# Side-chain changes in a helical minibinder against a DUF1937 protein

The starting design is a 68-residue, two-helix minibinder set against a DUF1937 domain-containing protein from unclassified Lentisphaerota.

Target sequence: MIYLASPYSDPDLMVRQQRFLMVCREAANLMRQGEMVYSPIAHGHCISRCGLPFDADYWDAHSRLMLARCESLAVVRLPGWETSVGVQREIEMAKTMGIPIRHVAPRENAPAGAEA

Starting design: MSRSARRSRRRRRRRLLRWLRTMERLSREFIERAARARGASPETLEEALRQLEEYFAILRAFVRARYA

Co-folded model of the target and the binder:
């Protein structure tokens, strides 16, 4: 069971929506390959739009709870991953918990008709 | 498929469904507690829990299909 970390936070809802769709596609790709994936963004994006008064501290605490039940953290290298505060926080949580960390290249960035 | 492979698939299926049940329960309890503490309306909480249920229903359907 994999915790799939990806960039999300932005003042622009359209950016957050794009990031949600991108990670949903990457999660689906991994699950089709037989890897069981929990994505905090696939989980939380629609919940966050319900009008609950949740802040960054809530989402960090929830992420810690979920990550503790995963076997590994995978960082999918979607645009913005390098500077994402949320991804960096999740990496630090995984280090503290002793959970293995790896990186995954996204299939979304493959050119149309890519050979590999 | 061999008897050993069928047993292994059933064990993995059970393990994954148990993991999903635990994940959903922990998330539900956390959301309910946080929503109550912050005064969310019952209608807002109910919609959030519906979205949670939909997400985990998709994951359970995947596990049941993949490890049938």
């Amino acid at each position: 069971m994999i915790y799939l970390a990806s960039p999300y936070s932005d003042p622009d809802l359209m950016v957050r929506q794009q990031r949600f769709l991108m990670v949903c596609r990457e999660a689906a790709n991994l699950m089709r390959q037989g890897e069981m994936v929990y994505s905090p963004i696939a989980h939380g994006h629609c919940i966050s739009r319900c009008g609950l008064p949740f802040d960054a501290d809530y989402w960090d605490a929830h992420s810690r709870l979920m990550l503790a039940r995963c076997e590994s953290l995978a960082v999918v290298r979607l645009p913005g991953w390098e500077t994402s505060v949320g991804v960096q926080r999740e990496i630090e949580m995984a280090k503290t918990m002793g959970i293995p960390i790896r990186h995954v290249a996204p299939r979304e960035n493959a050119p149309a008709g890519a050979e590999a | 498929m061999s008897r050993s492979a069928r047993r292994s698939r059933r064990r993995r299926r059970r393990r994954l469904l148990r993991w999903l049940r635990t994940m959903e329960r922990l998330s539900r309890e956390f959301i309910e507690r946080a929503a109550r503490a912050r005064g969310a309306s019952p209608e807002t909480l109910e919609e959030a829990l519906r979205q949670l249920e939909e997400y985990f229903a998709i994951l359970r359907a995947f596990v049941r299909a993949r490890y049938a």

Binder helix 1 runs from target Met1 and Met36, past Arg69 and His62, to Phe54. Helix 2 returns along target Cys50, Ile47 and His43 to Met31. All structures and outcomes here are computed, with no binding measurements behind them. Each candidate modifies the baseline, the best design so far, and is compared with it.

## 1. L26A

Binder Leu26, in helix 1, rests against target Leu65 and Arg69. Shortening it is expected to enhance affinity, and L26A enters the baseline. Alanine keeps both contacts, while binder Ile31 gains one with target Phe54. Less bulk may let the helix settle more comfortably.

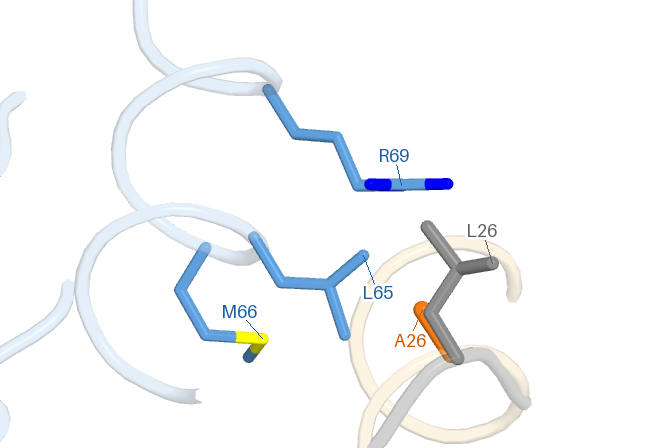
L26A beside target Leu65, Met66 and Arg69, with the old side chain gray, the new one orange and target residues blue. The close-ups each come from a single predicted structure, whose polar contacts are dashed; a bond that most other predictions lack is treated as absent in the text.

## 2. T22S

Binder Thr22 only grazes target Arg69. The change is predicted to be tolerated, without a gain, so the baseline stands. Serine hydrogen-bonds to Arg69, but a bond at the interface's edge may do little better than water.

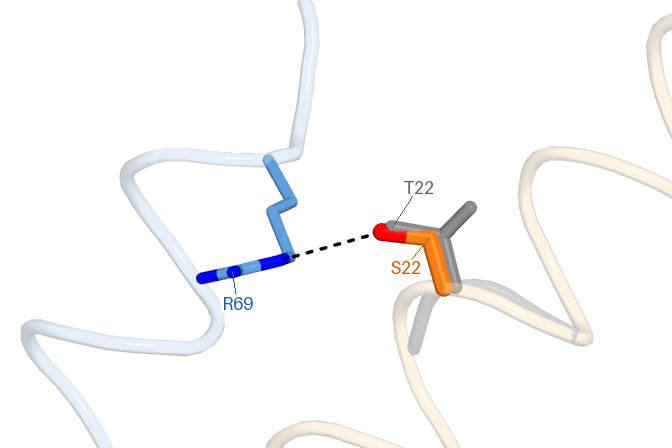
T22S beside target Arg69.

## 3. F62T

In helix 2, binder Phe62 covers target Met31 and Arg32. Predicted affinity decreases sharply. Threonine reaches only Met31, and binder Leu20 loses target Met36. A small polar residue probably cannot replace the ring's broad nonpolar face.

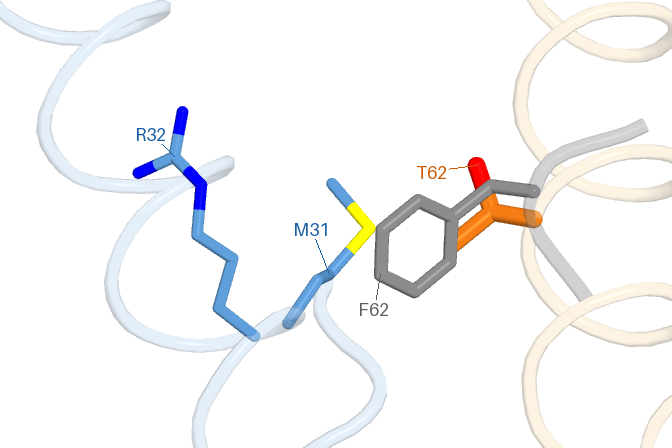
F62T with target Met31 and Arg32.

## 4. R15Y/F30L

Binder Arg15 forms a salt bridge with target Glu71, and binder Phe30 nestles among target Tyr58, Ala61, His62 and Leu65. The pair is predicted to be very damaging. No reliable binding arrangement emerges; the lost charge, the lost ring or both could be responsible.

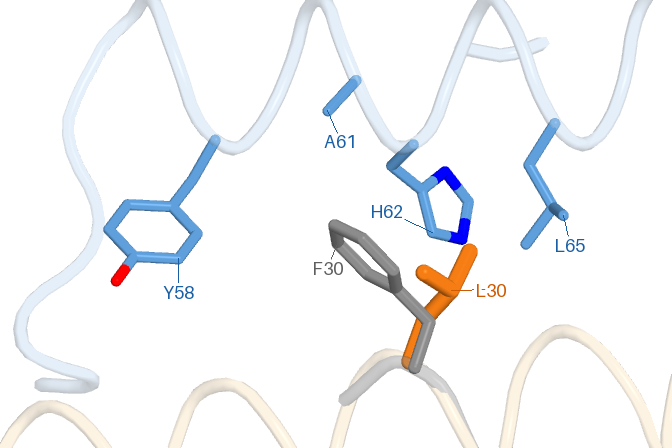
F30L overlaid on the baseline pose, with target Tyr58, Ala61, His62 and Leu65.

## 5. Q51L

Binder Gln51, in helix 2, lies against target Cys46. Leucine here is expected to hurt. It adds target Ile47, and binder Thr44 reaches target Cys50, but binder Arg12 loses a hydrogen bond to the target's Gly34 backbone and binder Leu20 leaves target Met36. The cost may lie in these distant shifts rather than in leucine's local fit.

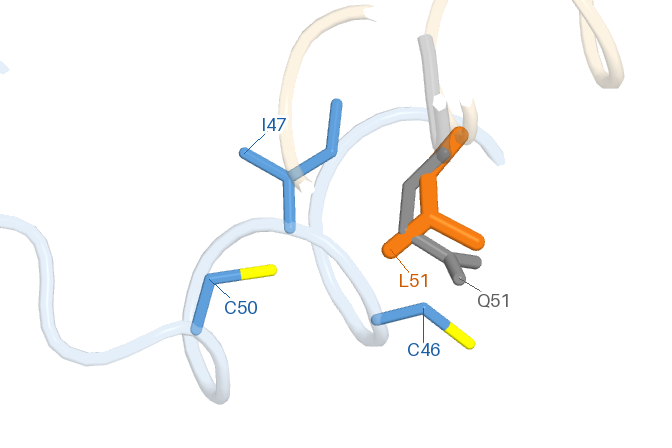
Q51L near target Cys46, Ile47 and Cys50.

## 6. F30R

This candidate alters only binder Phe30, the ring between target Tyr58 and Leu65. It is predicted to diminish binding greatly, and its placement becomes uncertain. A flexible, charged side chain probably suits this largely nonpolar hollow poorly.

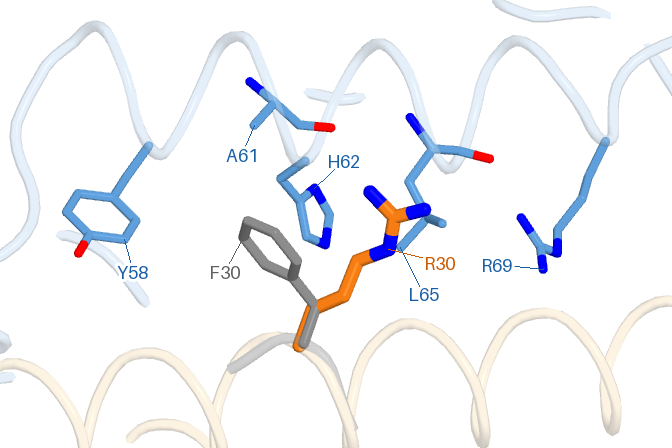
F30R overlaid on the baseline pose, with target Tyr58, Ala61, His62, Leu65 and Arg69.

## 7. M23D

Binder Met23 extends from helix 1 to target Tyr38, Met66 and Arg69. Aspartate is expected to reduce affinity severely, and no dependable complex results. Despite the nearby arginine, it likely gives up nonpolar packing while burying a charge.

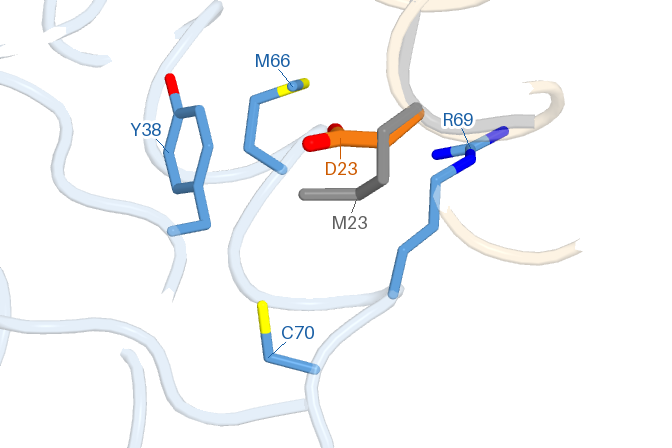
M23D overlaid on the baseline pose, with target Tyr38, Met66, Arg69 and Cys70.

## 8. L20Y/A35K

Binder Leu20 touches target Met36, and binder Ala35 touches target Phe54. Predicted affinity decreases steeply, with no trustworthy docking. Both replacements are larger and more polar, so either could disrupt close packing.

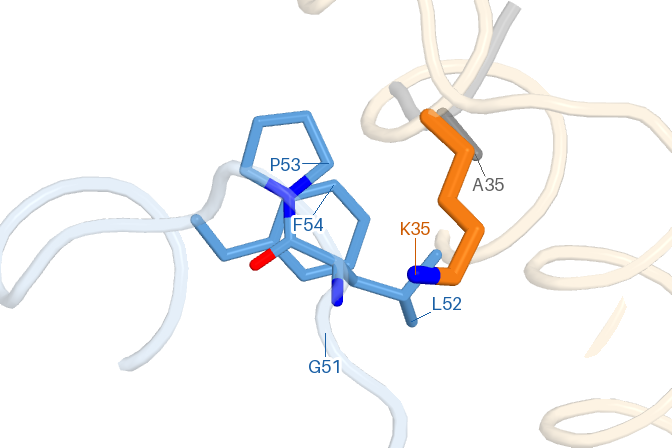
A35K overlaid on the baseline pose, with target Gly51, Leu52, Pro53 and Phe54.

## 9. A35F

Here binder Ala35, next to target Phe54, changes alone. The substitution is expected to hurt badly. The ring meets target Leu52 and Tyr58 instead, binder Ile31 and Ala34 both lose Phe54, and binder Ser27 loses its hydrogen bond to target His43. The bulk apparently displaces this end of helix 1.

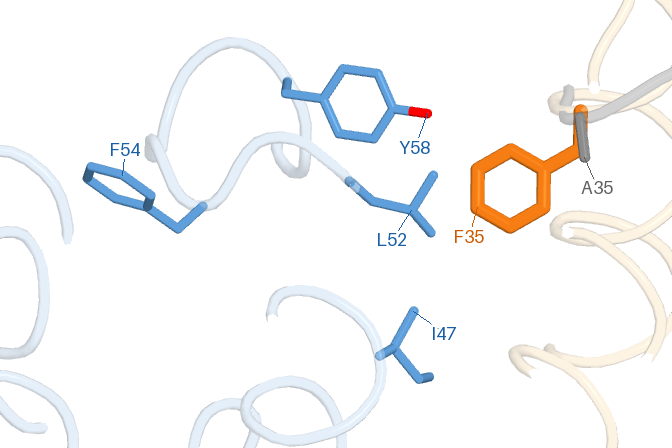
A35F among target Ile47, Leu52, Phe54 and Tyr58.

## 10. L20M/T44Y

Binder Leu20 contacts target Met36, while binder Thr44, early in helix 2, sits on target Gly51 and Leu52. Together the changes are predicted to be highly damaging, leaving the binding mode unresolved. Tyrosine may crowd the target loop, though its effect cannot be separated from methionine's.

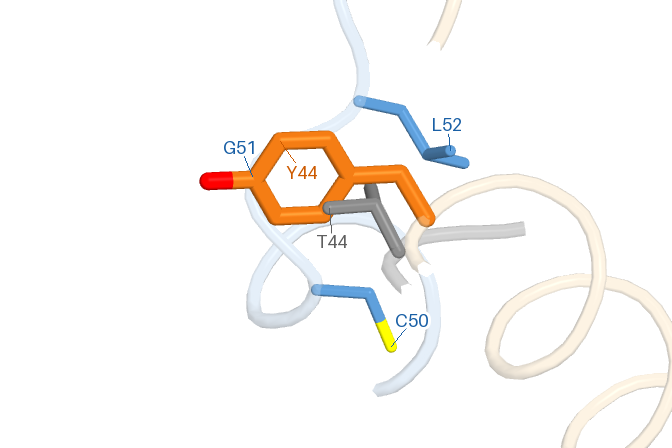
T44Y beside target Cys50, Gly51 and Leu52.

## 11. F30E/T44D

Acids replace binder Phe30, in the hollow by target His62 and Leu65, and binder Thr44, on target Gly51 and Leu52. A large decrease in affinity is predicted, without a credible docked structure. Either carboxylate could be costly to pull out of water against these surfaces.

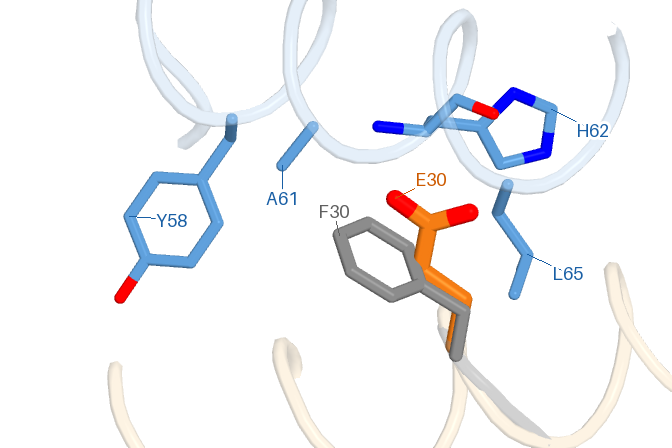
F30E overlaid on the baseline pose, with target Tyr58, Ala61, His62 and Leu65.

## 12. A26E/R38Q

Binder Ala26 faces target Leu65 and Arg69, and binder Arg38 leans on target Pro53. This candidate is expected to reduce affinity drastically and finds no convincing placement. Glutamate may be too large and polar beside Leu65, but the loss of arginine could also contribute.

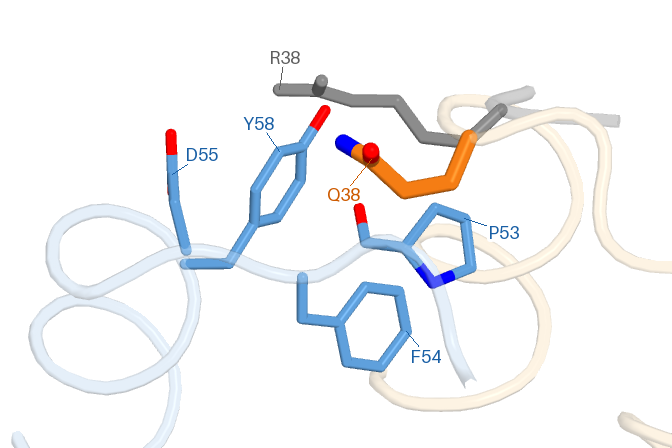
R38Q overlaid on the baseline pose, with target Pro53, Phe54, Asp55 and Tyr58.

## 13. E47Y

Binder Glu47 lies against target Cys50. Tyrosine is predicted to diminish binding substantially. It keeps Cys50 and hydrogen-bonds to the target's Cys46 backbone. Elsewhere contacts come and go, with binder Arg12, Ser27 and Ile31 losing target Gly34, His43 and Phe54, respectively. The ring may shift the whole binder, though the contacts do not clearly explain so large a penalty.

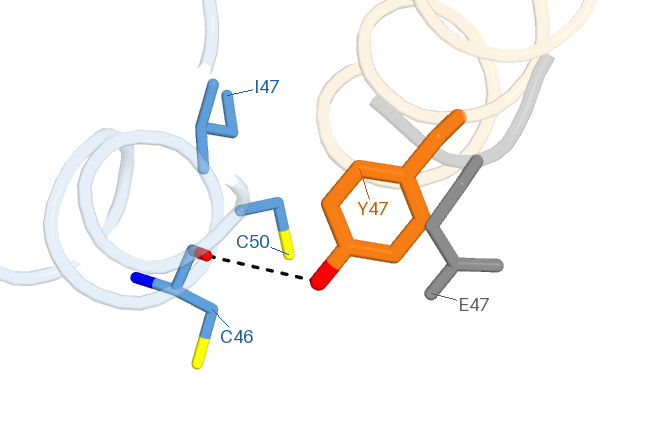
E47Y near target Cys46, Ile47 and Cys50.

## 14. A48L

Binder Ala48 tucks against target Cys50 and Leu52. Enlarging it is expected to hurt considerably, and the complex can no longer be modelled reliably. The space probably fits little more than a methyl group.

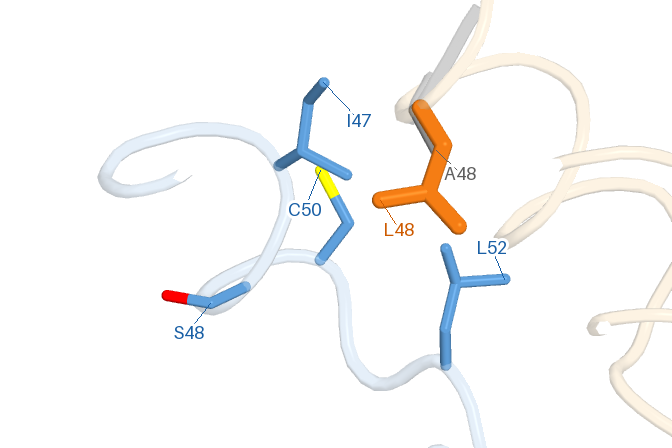
A48L overlaid on the baseline pose, with target Ile47, Ser48, Cys50 and Leu52.

## 15. L16F/R38Y

Binder Leu16 touches target Met36, and binder Arg38 touches target Pro53. Predicted affinity is essentially unchanged, so neither change is kept. The phenylalanine adds target Met1, and the tyrosine adds target Phe54 and a hydrogen bond to target Asp55. However, binder Ile31 and Ala35 lose Phe54, and binder Leu59 loses Met36, so gains and losses may cancel.

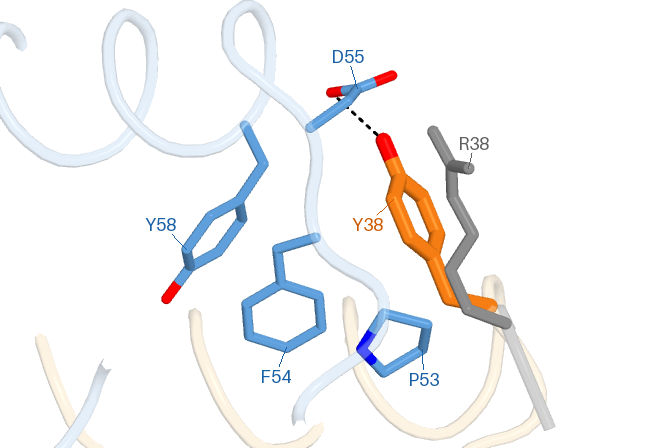
R38Y with target Pro53, Phe54, Asp55 and Tyr58.

## 16. I31F/A37E

Binder Ile31 reaches only target Phe54, and binder Ala37 has no lasting target contact. The pair is predicted to boost binding, and both changes join the baseline. Binder Phe31 sits among target Ile47, Leu52, Phe54, Trp59 and His62, while binder Glu37 hydrogen-bonds to target Tyr58. Binder Ser27 gives up target His43, and binder Ala35 gives up Phe54. Filling a hydrophobic pocket and adding a polar bond at its rim are both plausible benefits, but neither is tested alone.

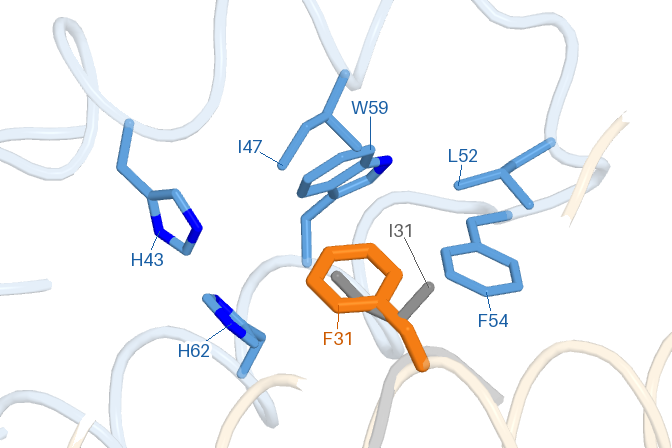
I31F among target His43, Ile47, Leu52, Phe54, Trp59 and His62.

## 17. Q51L

Binder Gln51 still touches target Cys46 in the updated baseline. This time leucine is predicted to be tolerated, with no advantage, and glutamine stays. Leucine again adds target Ile47, while binder Thr44 gains target Cys50 and binder Ala48 loses it. The distant losses of candidate 5 do not recur, suggesting that the effect depends on the surrounding design.

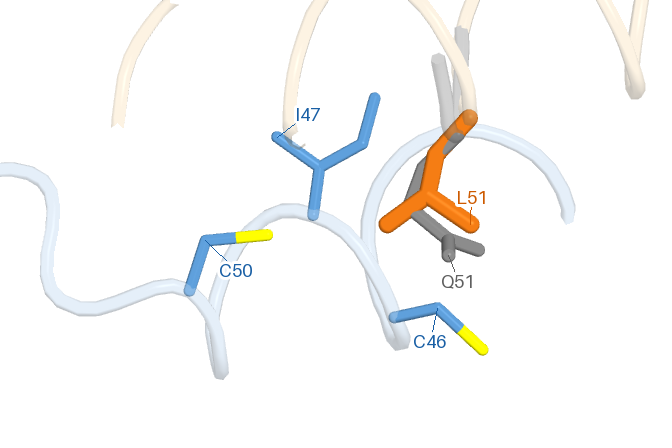
Q51L near target Cys46, Ile47 and Cys50.

## What this target wants from a binder

The best design carries L26A/I31F/A37E, a combination predicted to be advantageous over the start.

Final design: MSRSARRSRRRRRRRLLRWLRTMERASREFFERAARERGASPETLEEALRQLEEYFAILRAFVRARYA

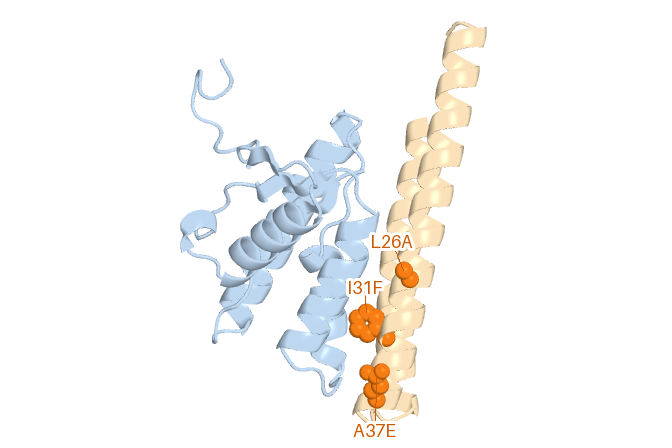
The final complex, with the target pale blue, the binder pale orange and side chains that differ from the start as orange spheres.

The predictions favor large hydrophobic side chains where the target offers room: binder Met23 against target Tyr38 and Met66, binder Phe30 between target Tyr58 and Leu65, and binder Phe62 over target Met31 and Arg32. They also favor binder Phe31 in the pocket by target Trp59, paired with binder Glu37 near target Tyr58. Binder Trp19 and Tyr55, never varied, combine aromatic packing with hydrogen bonds to the target backbone at Arg69 and Ser39, respectively.

Where the helices pass close to the target, at binder positions 26, 35 and 48, the predictions favor alanine. They argue against aspartate at binder position 23, arginine at 30, threonine at 62, tyrosine at 47, and bulk at 35 or 48. Extra contacts around binder positions 16, 22, 38 and 51 bring no predicted gain, so a new contact should be weighed against what it displaces elsewhere.